Engineer: The target is an ASCH domain-containing protein: MADLHLALKGEYFDAIKAGTKTEEYRLCTPYWMKRLASPFGLYDRIVLTRGYPHHDDADRRLVLPWQGYTIKQITHPHFGPDPVTVYAIGVRIDDMGHR

The starting binder is a nanobody, numbered sequentially rather than by an antibody scheme: QVQLQESGGGLVQPGSSLRLSCAASGFTLGDYFMAWVRQAPGKGPEWVSSILPGNDKTWYATSVKGRFSISRDNPSKTLYLQMNSLRPEDSAVYYCARLGSLTSISGHPYRGQGTQVTVSS

This is the structural model for those sequences.
Amino acid sequence: MADLHLALKGEYFDAIKAGTKTEEYRLCTPYWMKRLASPFGLYDRIVLTRGYPHHDDADRRLVLPWQGYTIKQITHPHFGPDPVTVYAIGVRIDDMGHR
Amino acid sequence: QVQLQESGGGLVQPGSSLRLSCAASGFTLGDYFMAWVRQAPGKGPEWVSSILPGNDKTWYATSVKGRFSISRDNPSKTLYLQMNSLRPEDSAVYYCARLGSLTSISGHPYRGQGTQVTVSS
């Protein structure tokens, strides 16, 4: 079973846990292409952490089913006028289901 | 119906070149994020190269950068992988993949049946 691990700033982690943030962005780079650009279904779960907690700090960890991603172009002032391309990784809580 | 069909593989000696083709049907090739992914026997899949819809920006795995070149011809609905200076470690089944789109909220990844590349002396 393979898990994708994402470390997040606290405000983004807290928003995902509250259900108000449903997507997490990563720039399309060779690093993320290697991890995400596959037709073979690489992950079963996504593991989100609030920063870099100790491994036994369950309060700062959220495990979701893998939900895939979409690809978006956004403009960001710090990169100039040209669009940048991001993976928009699904992090919806309601997709966990109340098992 | 979405279909992808890879071709152009074969048995070649180290240092050789091959060009792989991927015939796409059932969708507009230029609207989609496309990739080449390879799988050697007993190994997990390895991302090789990607090409972005729209502006055709490209990315390469470090193991192939400078030797391989991805391109596409949208009118002929064909994606290509030019592979130069082939090495034995490039031996794998190569898959063409349709991953995502700028115009779709979600998409299911698709791949063809693959084409075998074997680099052996």

Where does it sit?

Analyst: Its framework covers the target's Pro39 and Phe40, its Trp47 and Trp59 meet the target helix carrying Pro30 and Met33, and CDR1 and CDR3 reach a target strand at Ile71. All structures and outcomes here are computed predictions, untested by experiment.

Engineer: Taking that as the template, is the binder worse after S104T and I105Y?

Analyst: No, it is predicted to bind better, and becomes the template. In CDR3, Ile105 only grazes target Thr70, whereas Tyr105 lies along target Gly68 to Thr70 and Gly90 and hydrogen-bonds to Glu23. Binder Ser101 also gains backbone pairing with target Ile71. Binder position 104 stays peripheral, so tyrosine is the likelier contributor.

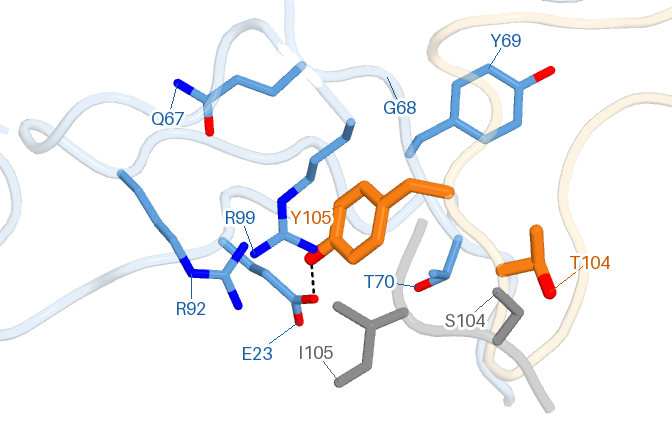
I105Y and S104T near target Glu23, Tyr69 and Thr70, with the old binder overlaid on the new pose, old side chains gray, new ones orange and target residues blue. Each close-up shows one of several predicted models, with close polar atoms joined by dashes; a bond that most other predictions lack is treated as absent in the text.

Engineer: Would a variant with F33E, S106V and H108S lose grip?

Analyst: No, its predicted grip tightens, making it the template. In CDR1, Glu33 gives up some of phenylalanine's packing but hydrogen-bonds to target Tyr69 and Tyr87, whose hydroxyls suit a carboxylate. That may outweigh the bonds binder position 106 loses to target Tyr69. Binder position 108 makes no lasting contact either way.

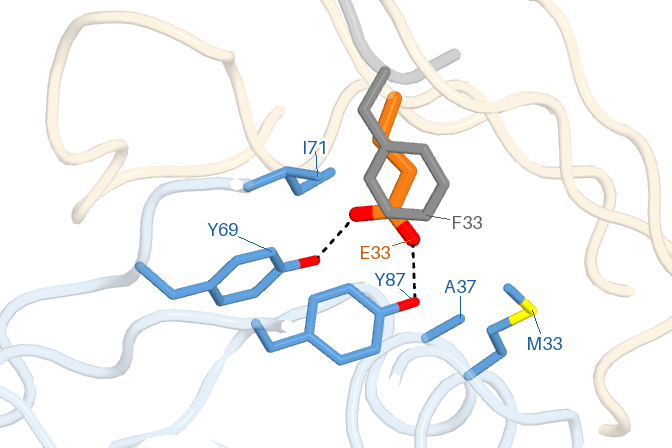
F33E among target Met33, Tyr69, Ile71 and Tyr87.

Engineer: Suppose G100R and T104F were present. Would the binder be poorer?

Analyst: Yes, far poorer in the prediction. In CDR3, Arg100 lies against target Tyr69 to Ile71 while binder Phe104 stays marginal, but the binder loses its bonds to target Ile71 and Glu23. A long side chain replacing glycine may displace the loop.

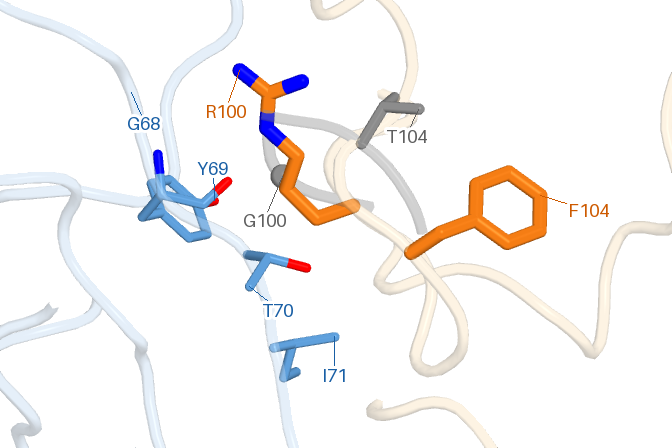
G100R and T104F beside target Tyr69, Thr70 and Ile71.

Engineer: How does binding shift, if at all, with W59M, T104S and P109D?

Analyst: Predicted binding shifts sharply downward. In CDR2, Met59 still covers target Pro30 and Met33. In CDR3, Ser104 changes little, and Asp109 keeps target Leu42 but loses Gly41. These contacts don't explain so large a drop.

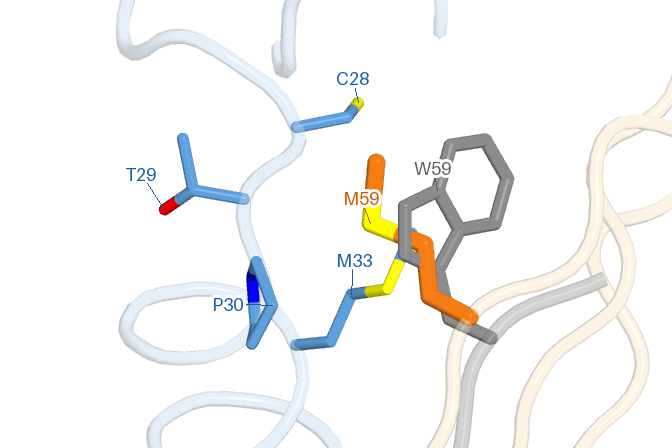
W59M against target Cys28, Thr29, Pro30 and Met33.

Engineer: Is the binder worse than the template after P53L, L102Y and Y105D?

Analyst: Yes, it is predicted to bind far worse, with no reliable placement on the target. The template's Pro53 and Leu102 rest on target Ile71, where larger residues may not fit. Binder Asp105 would also bring a negative charge toward target Glu23, possibly repelling it.

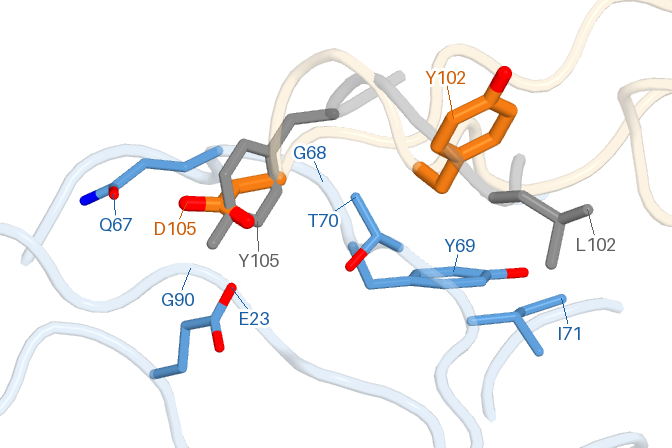
Y105D and L102Y overlaid on the earlier pose, near target Glu23, Tyr69 and Ile71.

Engineer: Would E33M, L99M and G100L loosen its grip?

Analyst: Yes, greatly, by prediction, and no dependable binding arrangement emerges. Binder Met33 cannot reproduce glutamate's bonds to the target tyrosines, and the other replacements alter CDR3 where it meets target Ala37 and Tyr69. Any could be responsible.

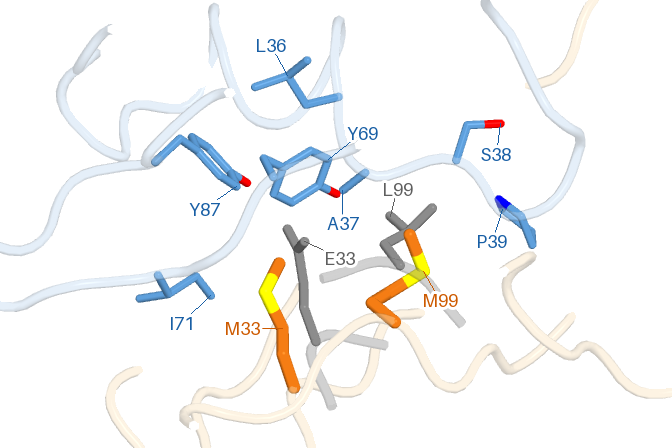
E33M and L99M with target Ala37, Tyr69 and Tyr87.

Engineer: Would E33Q, L52N, P53N and T104I make it a poorer binder?

Analyst: Yes, a much poorer one is expected. Binder Gln33 keeps the bond to target Tyr87 but not Tyr69. The CDR2 asparagines give up packing against target Cys28, Met33 and Ile71, a nonpolar surface that probably suits leucine and proline better. Binder Ile104 adds a backbone bond to target Thr70, apparently too little compensation.

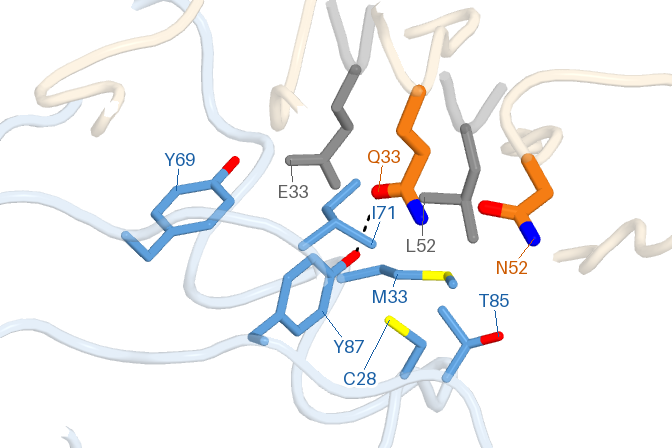
E33Q and L52N near target Cys28, Met33, Tyr69 and Tyr87.

Engineer: Which way does binding move with G100Y, S101L, Y105S and G107A?

Analyst: Downward, in the prediction. These CDR3 replacements remove backbone bonds to target Tyr69 and Ile71, and binder Ser105 seems too short to reach target Glu23 or cover the strand. Binder Ala107 finds no stable contact.

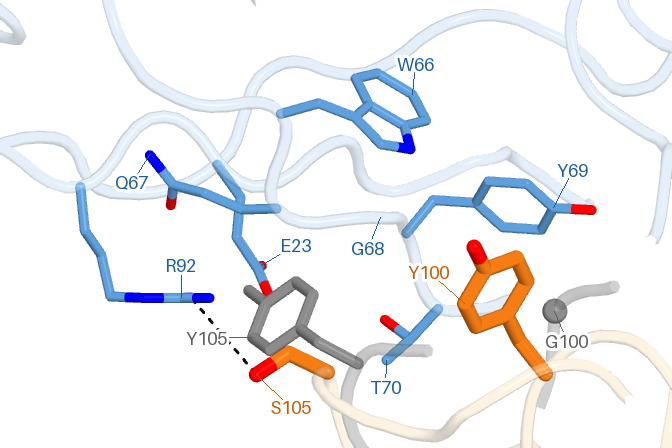
Y105S and G100Y near target Glu23, Tyr69 and Thr70.

Engineer: Does it bind worse than the template after E33L, N55D, D56G and L102G?

Analyst: Yes, it is predicted to bind worse. Binder Leu33 still rests on target Ile71 and Tyr87, but its side chain cannot hydrogen-bond to either tyrosine. In CDR3, Gly102 has no side chain to cover target Ile71. The two CDR2 replacements make no lasting contact, though nearby binder Leu52 loses target Cys28 and Met33. Lost bonds and lost packing may both contribute.

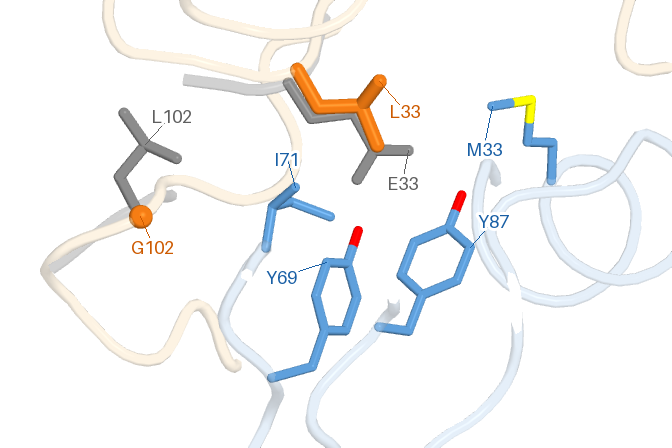
E33L and L102G near target Tyr69, Ile71 and Tyr87.

Engineer: If a variant carried S101N, Y105L, G107A and P109Q, would it lose grip?

Analyst: No, its predicted grip is about the same, so the template stays. Binder Asn101 preserves the pairing with target Ile71, while binder Leu105 retains some packing but loses target Glu23. New bonds from the binder's Ala107 and Gln109 to target Trp66 and Gly41 may offset that loss.

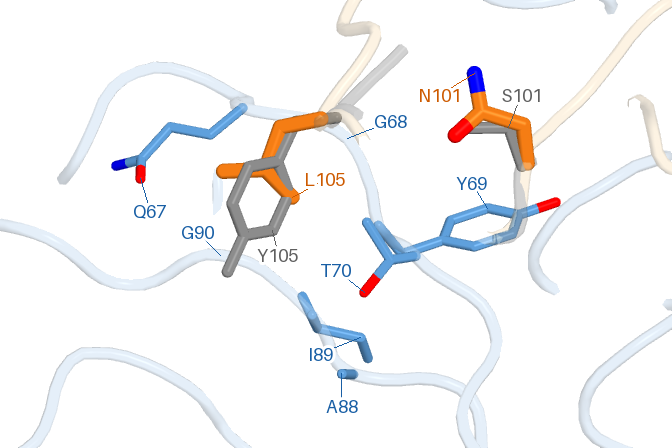
Y105L and S101N beside target Tyr69, Thr70 and Gly90.

Engineer: Suppose L99V, L102P, G107K and P109G were present. Would it become a poorer binder?

Analyst: No, a better one is predicted, and it becomes the template. In CDR3, Val99 adds contact with target Ser38 and a backbone bond to Tyr69. Binder Lys107 lies against target Trp66 and Gln67, bonding to the former through its backbone. Binder Gly109 pairs with the backbone of target Ser38, perhaps helped by flexibility and an amide hydrogen that proline lacks. Together these seem to outweigh lighter contact at binder Pro102 and lost bonds from binder Glu33 and Gly100 to target Tyr69.

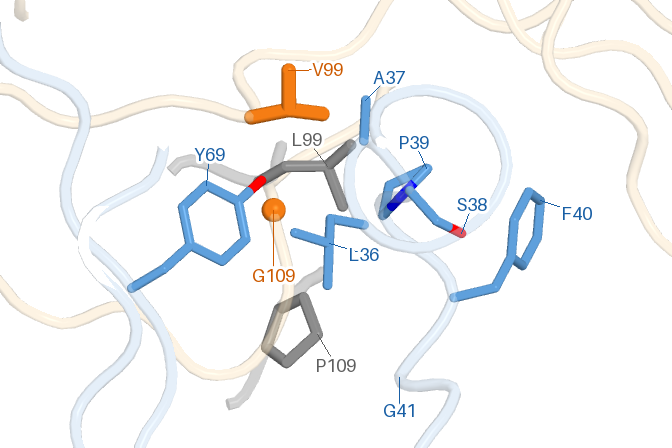
L99V and P109G near target Ala37, Ser38, Pro39 and Tyr69.

Engineer: Can you tell me how binding shifts with N55S, V99L, S108H and G109P?

Analyst: Computed binding falls steeply. Restoring the binder's Leu99 and Pro109 removes their positions' backbone bonds to target Tyr69 and Ser38, although both residues still touch the target loop from Ala37 to Pro39. Binder Ser55 and His108 have no stable partner on the target. Packing alone appears to be a poor substitute for those bonds.

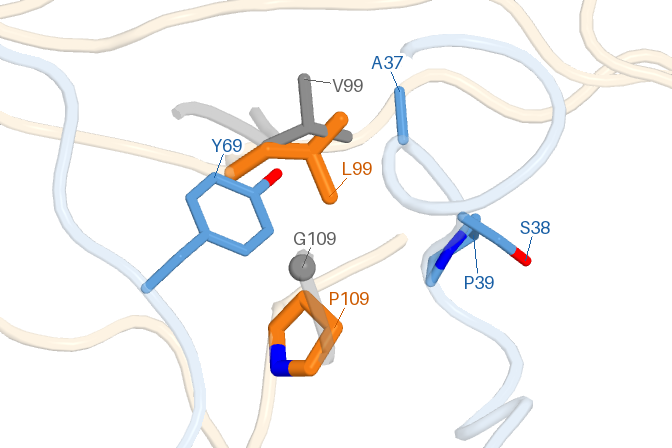
V99L and G109P beside target Ala37, Ser38, Pro39 and Tyr69.

Engineer: Is the binder worse after S50I, T104S and K107R?

Analyst: Yes, it is expected to bind worse. In CDR2, Ile50 touches target Met33 as serine does, but binder Leu52 loses that contact, perhaps crowded by its larger neighbour. Binder Arg107 keeps bonding to target Trp66 but trades packing there for Gly68, and binder Ser104 remains at the edge. These modest changes leave the cause unclear.

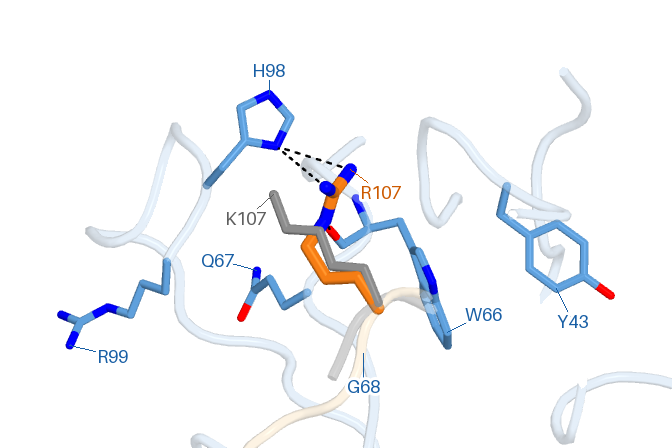
K107R near target Trp66, Gln67 and Gly68.

Engineer: Would the variant with S101E and G109M lose grip on the target?

Analyst: Yes, its modelled grip loosens. Binder Glu101 keeps the backbone pairing with target Ile71. Binder Met109 packs against target Leu36, Ala37 and Phe40, and its backbone partner switches from Ser38 to Phe40. Meanwhile the binder's Ala97 and Val99 lose target Pro39 and Ser38, suggesting that making room for methionine unsettles the neighbouring fit.

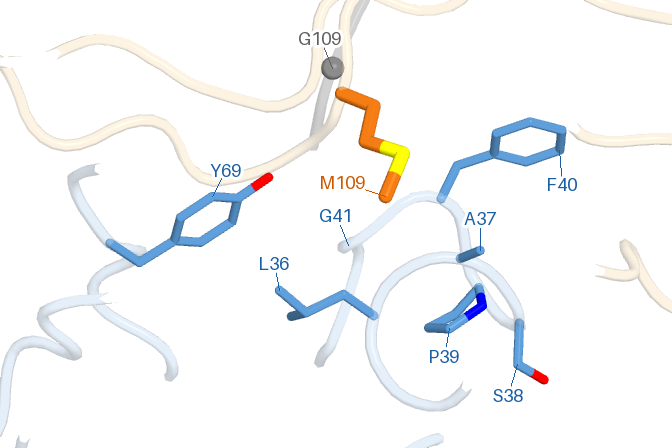
G109M among target Leu36, Ala37, Ser38 and Phe40.

Engineer: With E33R, S101M, T103H and G109I in place, would the binder be poorer?

Analyst: Yes, much poorer by prediction, with no trustworthy arrangement from which to read contacts. Binder Arg33 reverses the charge and lengthens the side chain facing target Ile71 and Tyr87, a plausible misfit. But binder positions 101 and 109, which pair with the target backbone in the template, change too, as does peripheral position 103, so the blame cannot be assigned.

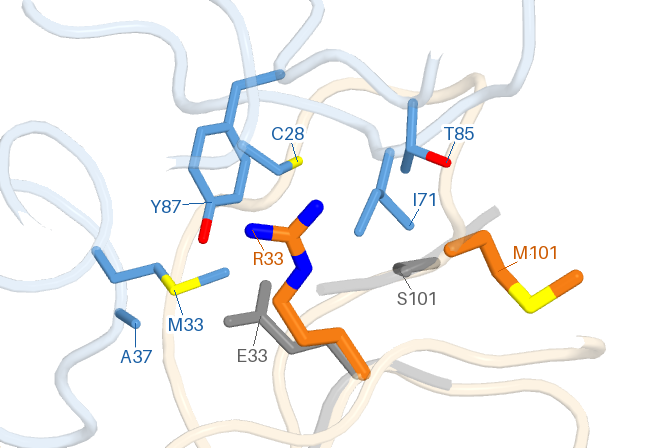
E33R and S101M overlaid on the earlier pose, near target Met33, Ile71 and Tyr87.

Engineer: Does binding shift with V99Y, Y105V and G109I?

Analyst: It is predicted to shift downward. Binder Tyr99 reaches target Met33, Leu36 and Tyr87, but the short, nonpolar binder Val105 loses the bonds that the template's Tyr105 makes to target Glu23 and Arg92. Binder Ile109, like methionine, pairs with target Phe40 instead of Ser38, and the framework loses some packing on Pro39 and Phe40. The new contacts apparently cannot make up the difference.

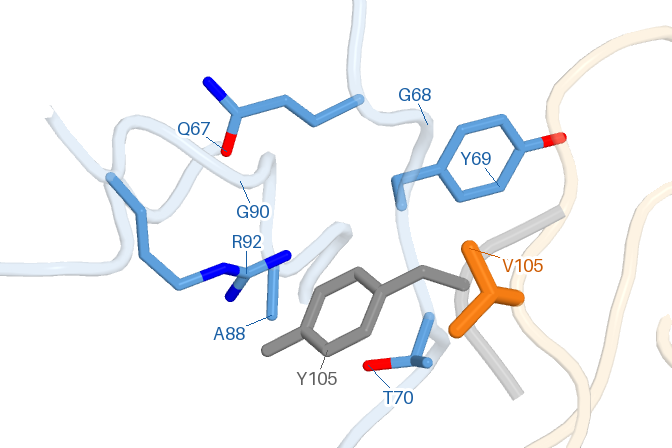
Y105V near target Gly68, Thr70, Gly90 and Arg92.

Engineer: Is it worse than the template after W59Y, V99Y, G100R and Y105F?

Analyst: Yes, predicted binding is far worse. Binder Tyr59 keeps the contacts with the target helix, and binder Tyr99 bonds to target Ala37 and Ser38. But binder Phe105 comes away from the target, and the backbone pairings with target Ile71 and Ser38 disappear. The missing hydroxyl may matter, or binder Arg100, which only brushes target Tyr69, may distort CDR3; both variants carrying it lose the Ile71 pairing.

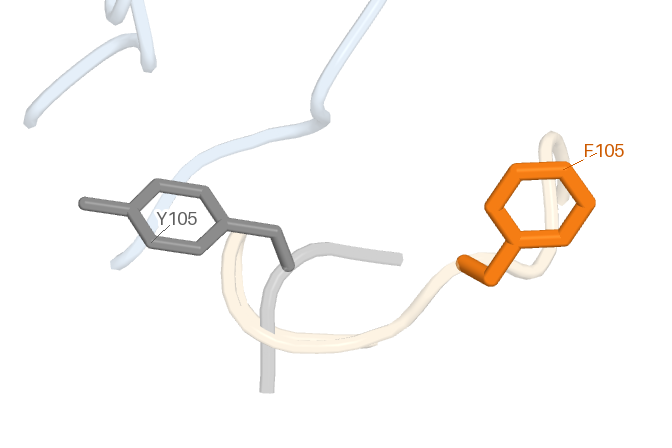
Y105F with the old binder overlaid on the new pose and no target residue near enough to draw.

Engineer: Would S101L, T104L, K107T and G109L loosen its grip?

Analyst: Yes, severely, in the prediction, and the binder's placement becomes uncertain. Apart from peripheral position 104, these CDR3 replacements alter residues whose backbones bond to target Ile71, Trp66 and Ser38 in the template. Disturbing those anchors together could explain the loss.

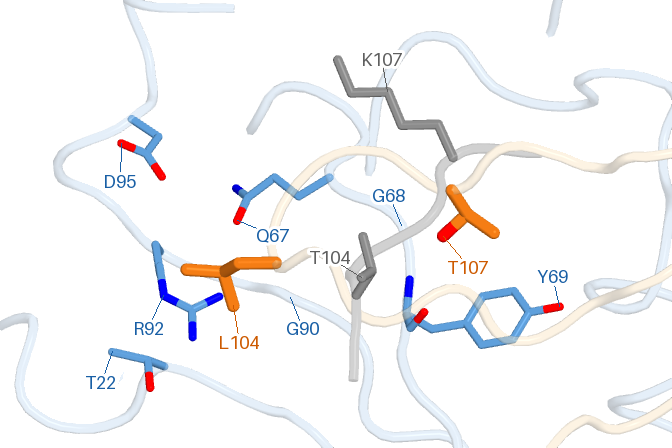
K107T and T104L overlaid on the earlier pose, near target Gln67, Gly68 and Tyr69.

Engineer: Which design is best overall?

Analyst: The template carrying F33E, L99V, L102P, S104T, I105Y, S106V, G107K, H108S and P109G. It is predicted to bind far better than the starting binder, with a confidently modelled interface. Its sequence is: QVQLQESGGGLVQPGSSLRLSCAASGFTLGDYEMAWVRQAPGKGPEWVSSILPGNDKTWYATSVKGRFSISRDNPSKTLYLQMNSLRPEDSAVYYCARVGSPTTYVKSGYRGQGTQVTVSS

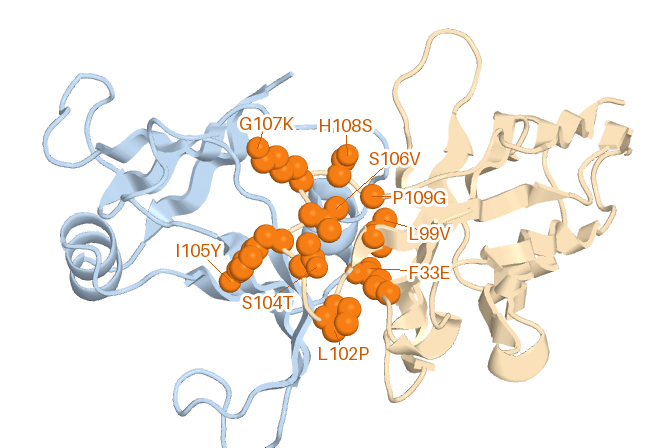
The whole final complex, with the target pale blue, the binder pale orange and side chains that differ from the start as orange spheres.

Engineer: What does this target want from a binder?

Analyst: The predictions favor a nonpolar base with well-placed hydrogen bonds beside it. The binder's Val37, Pro45, Tyr95 and Arg111 cover target Pro39 and Phe40, while its Trp47, Leu52 and Trp59 gather around target Met33. At binder position 33 they favor glutamate, which can accept a bond from target Tyr87. At 105 they favor tyrosine, whose ring covers the target strand while its hydroxyl can reach Glu23 and Arg92, though leucine is tolerated alongside other replacements.

They also favor a CDR3 whose backbone can bond to the target: binder Val99 and Val106 to target Tyr69, binder Ser101 to Ile71, binder Lys107 to Trp66, and binder Gly109 to Ser38. They lean against bulk at binder position 100, large nonpolar residues at 101 or 109, asparagines at 52 and 53, and short or acidic residues at 105. Since every variant combines replacements, each of these single-position preferences remains an inference.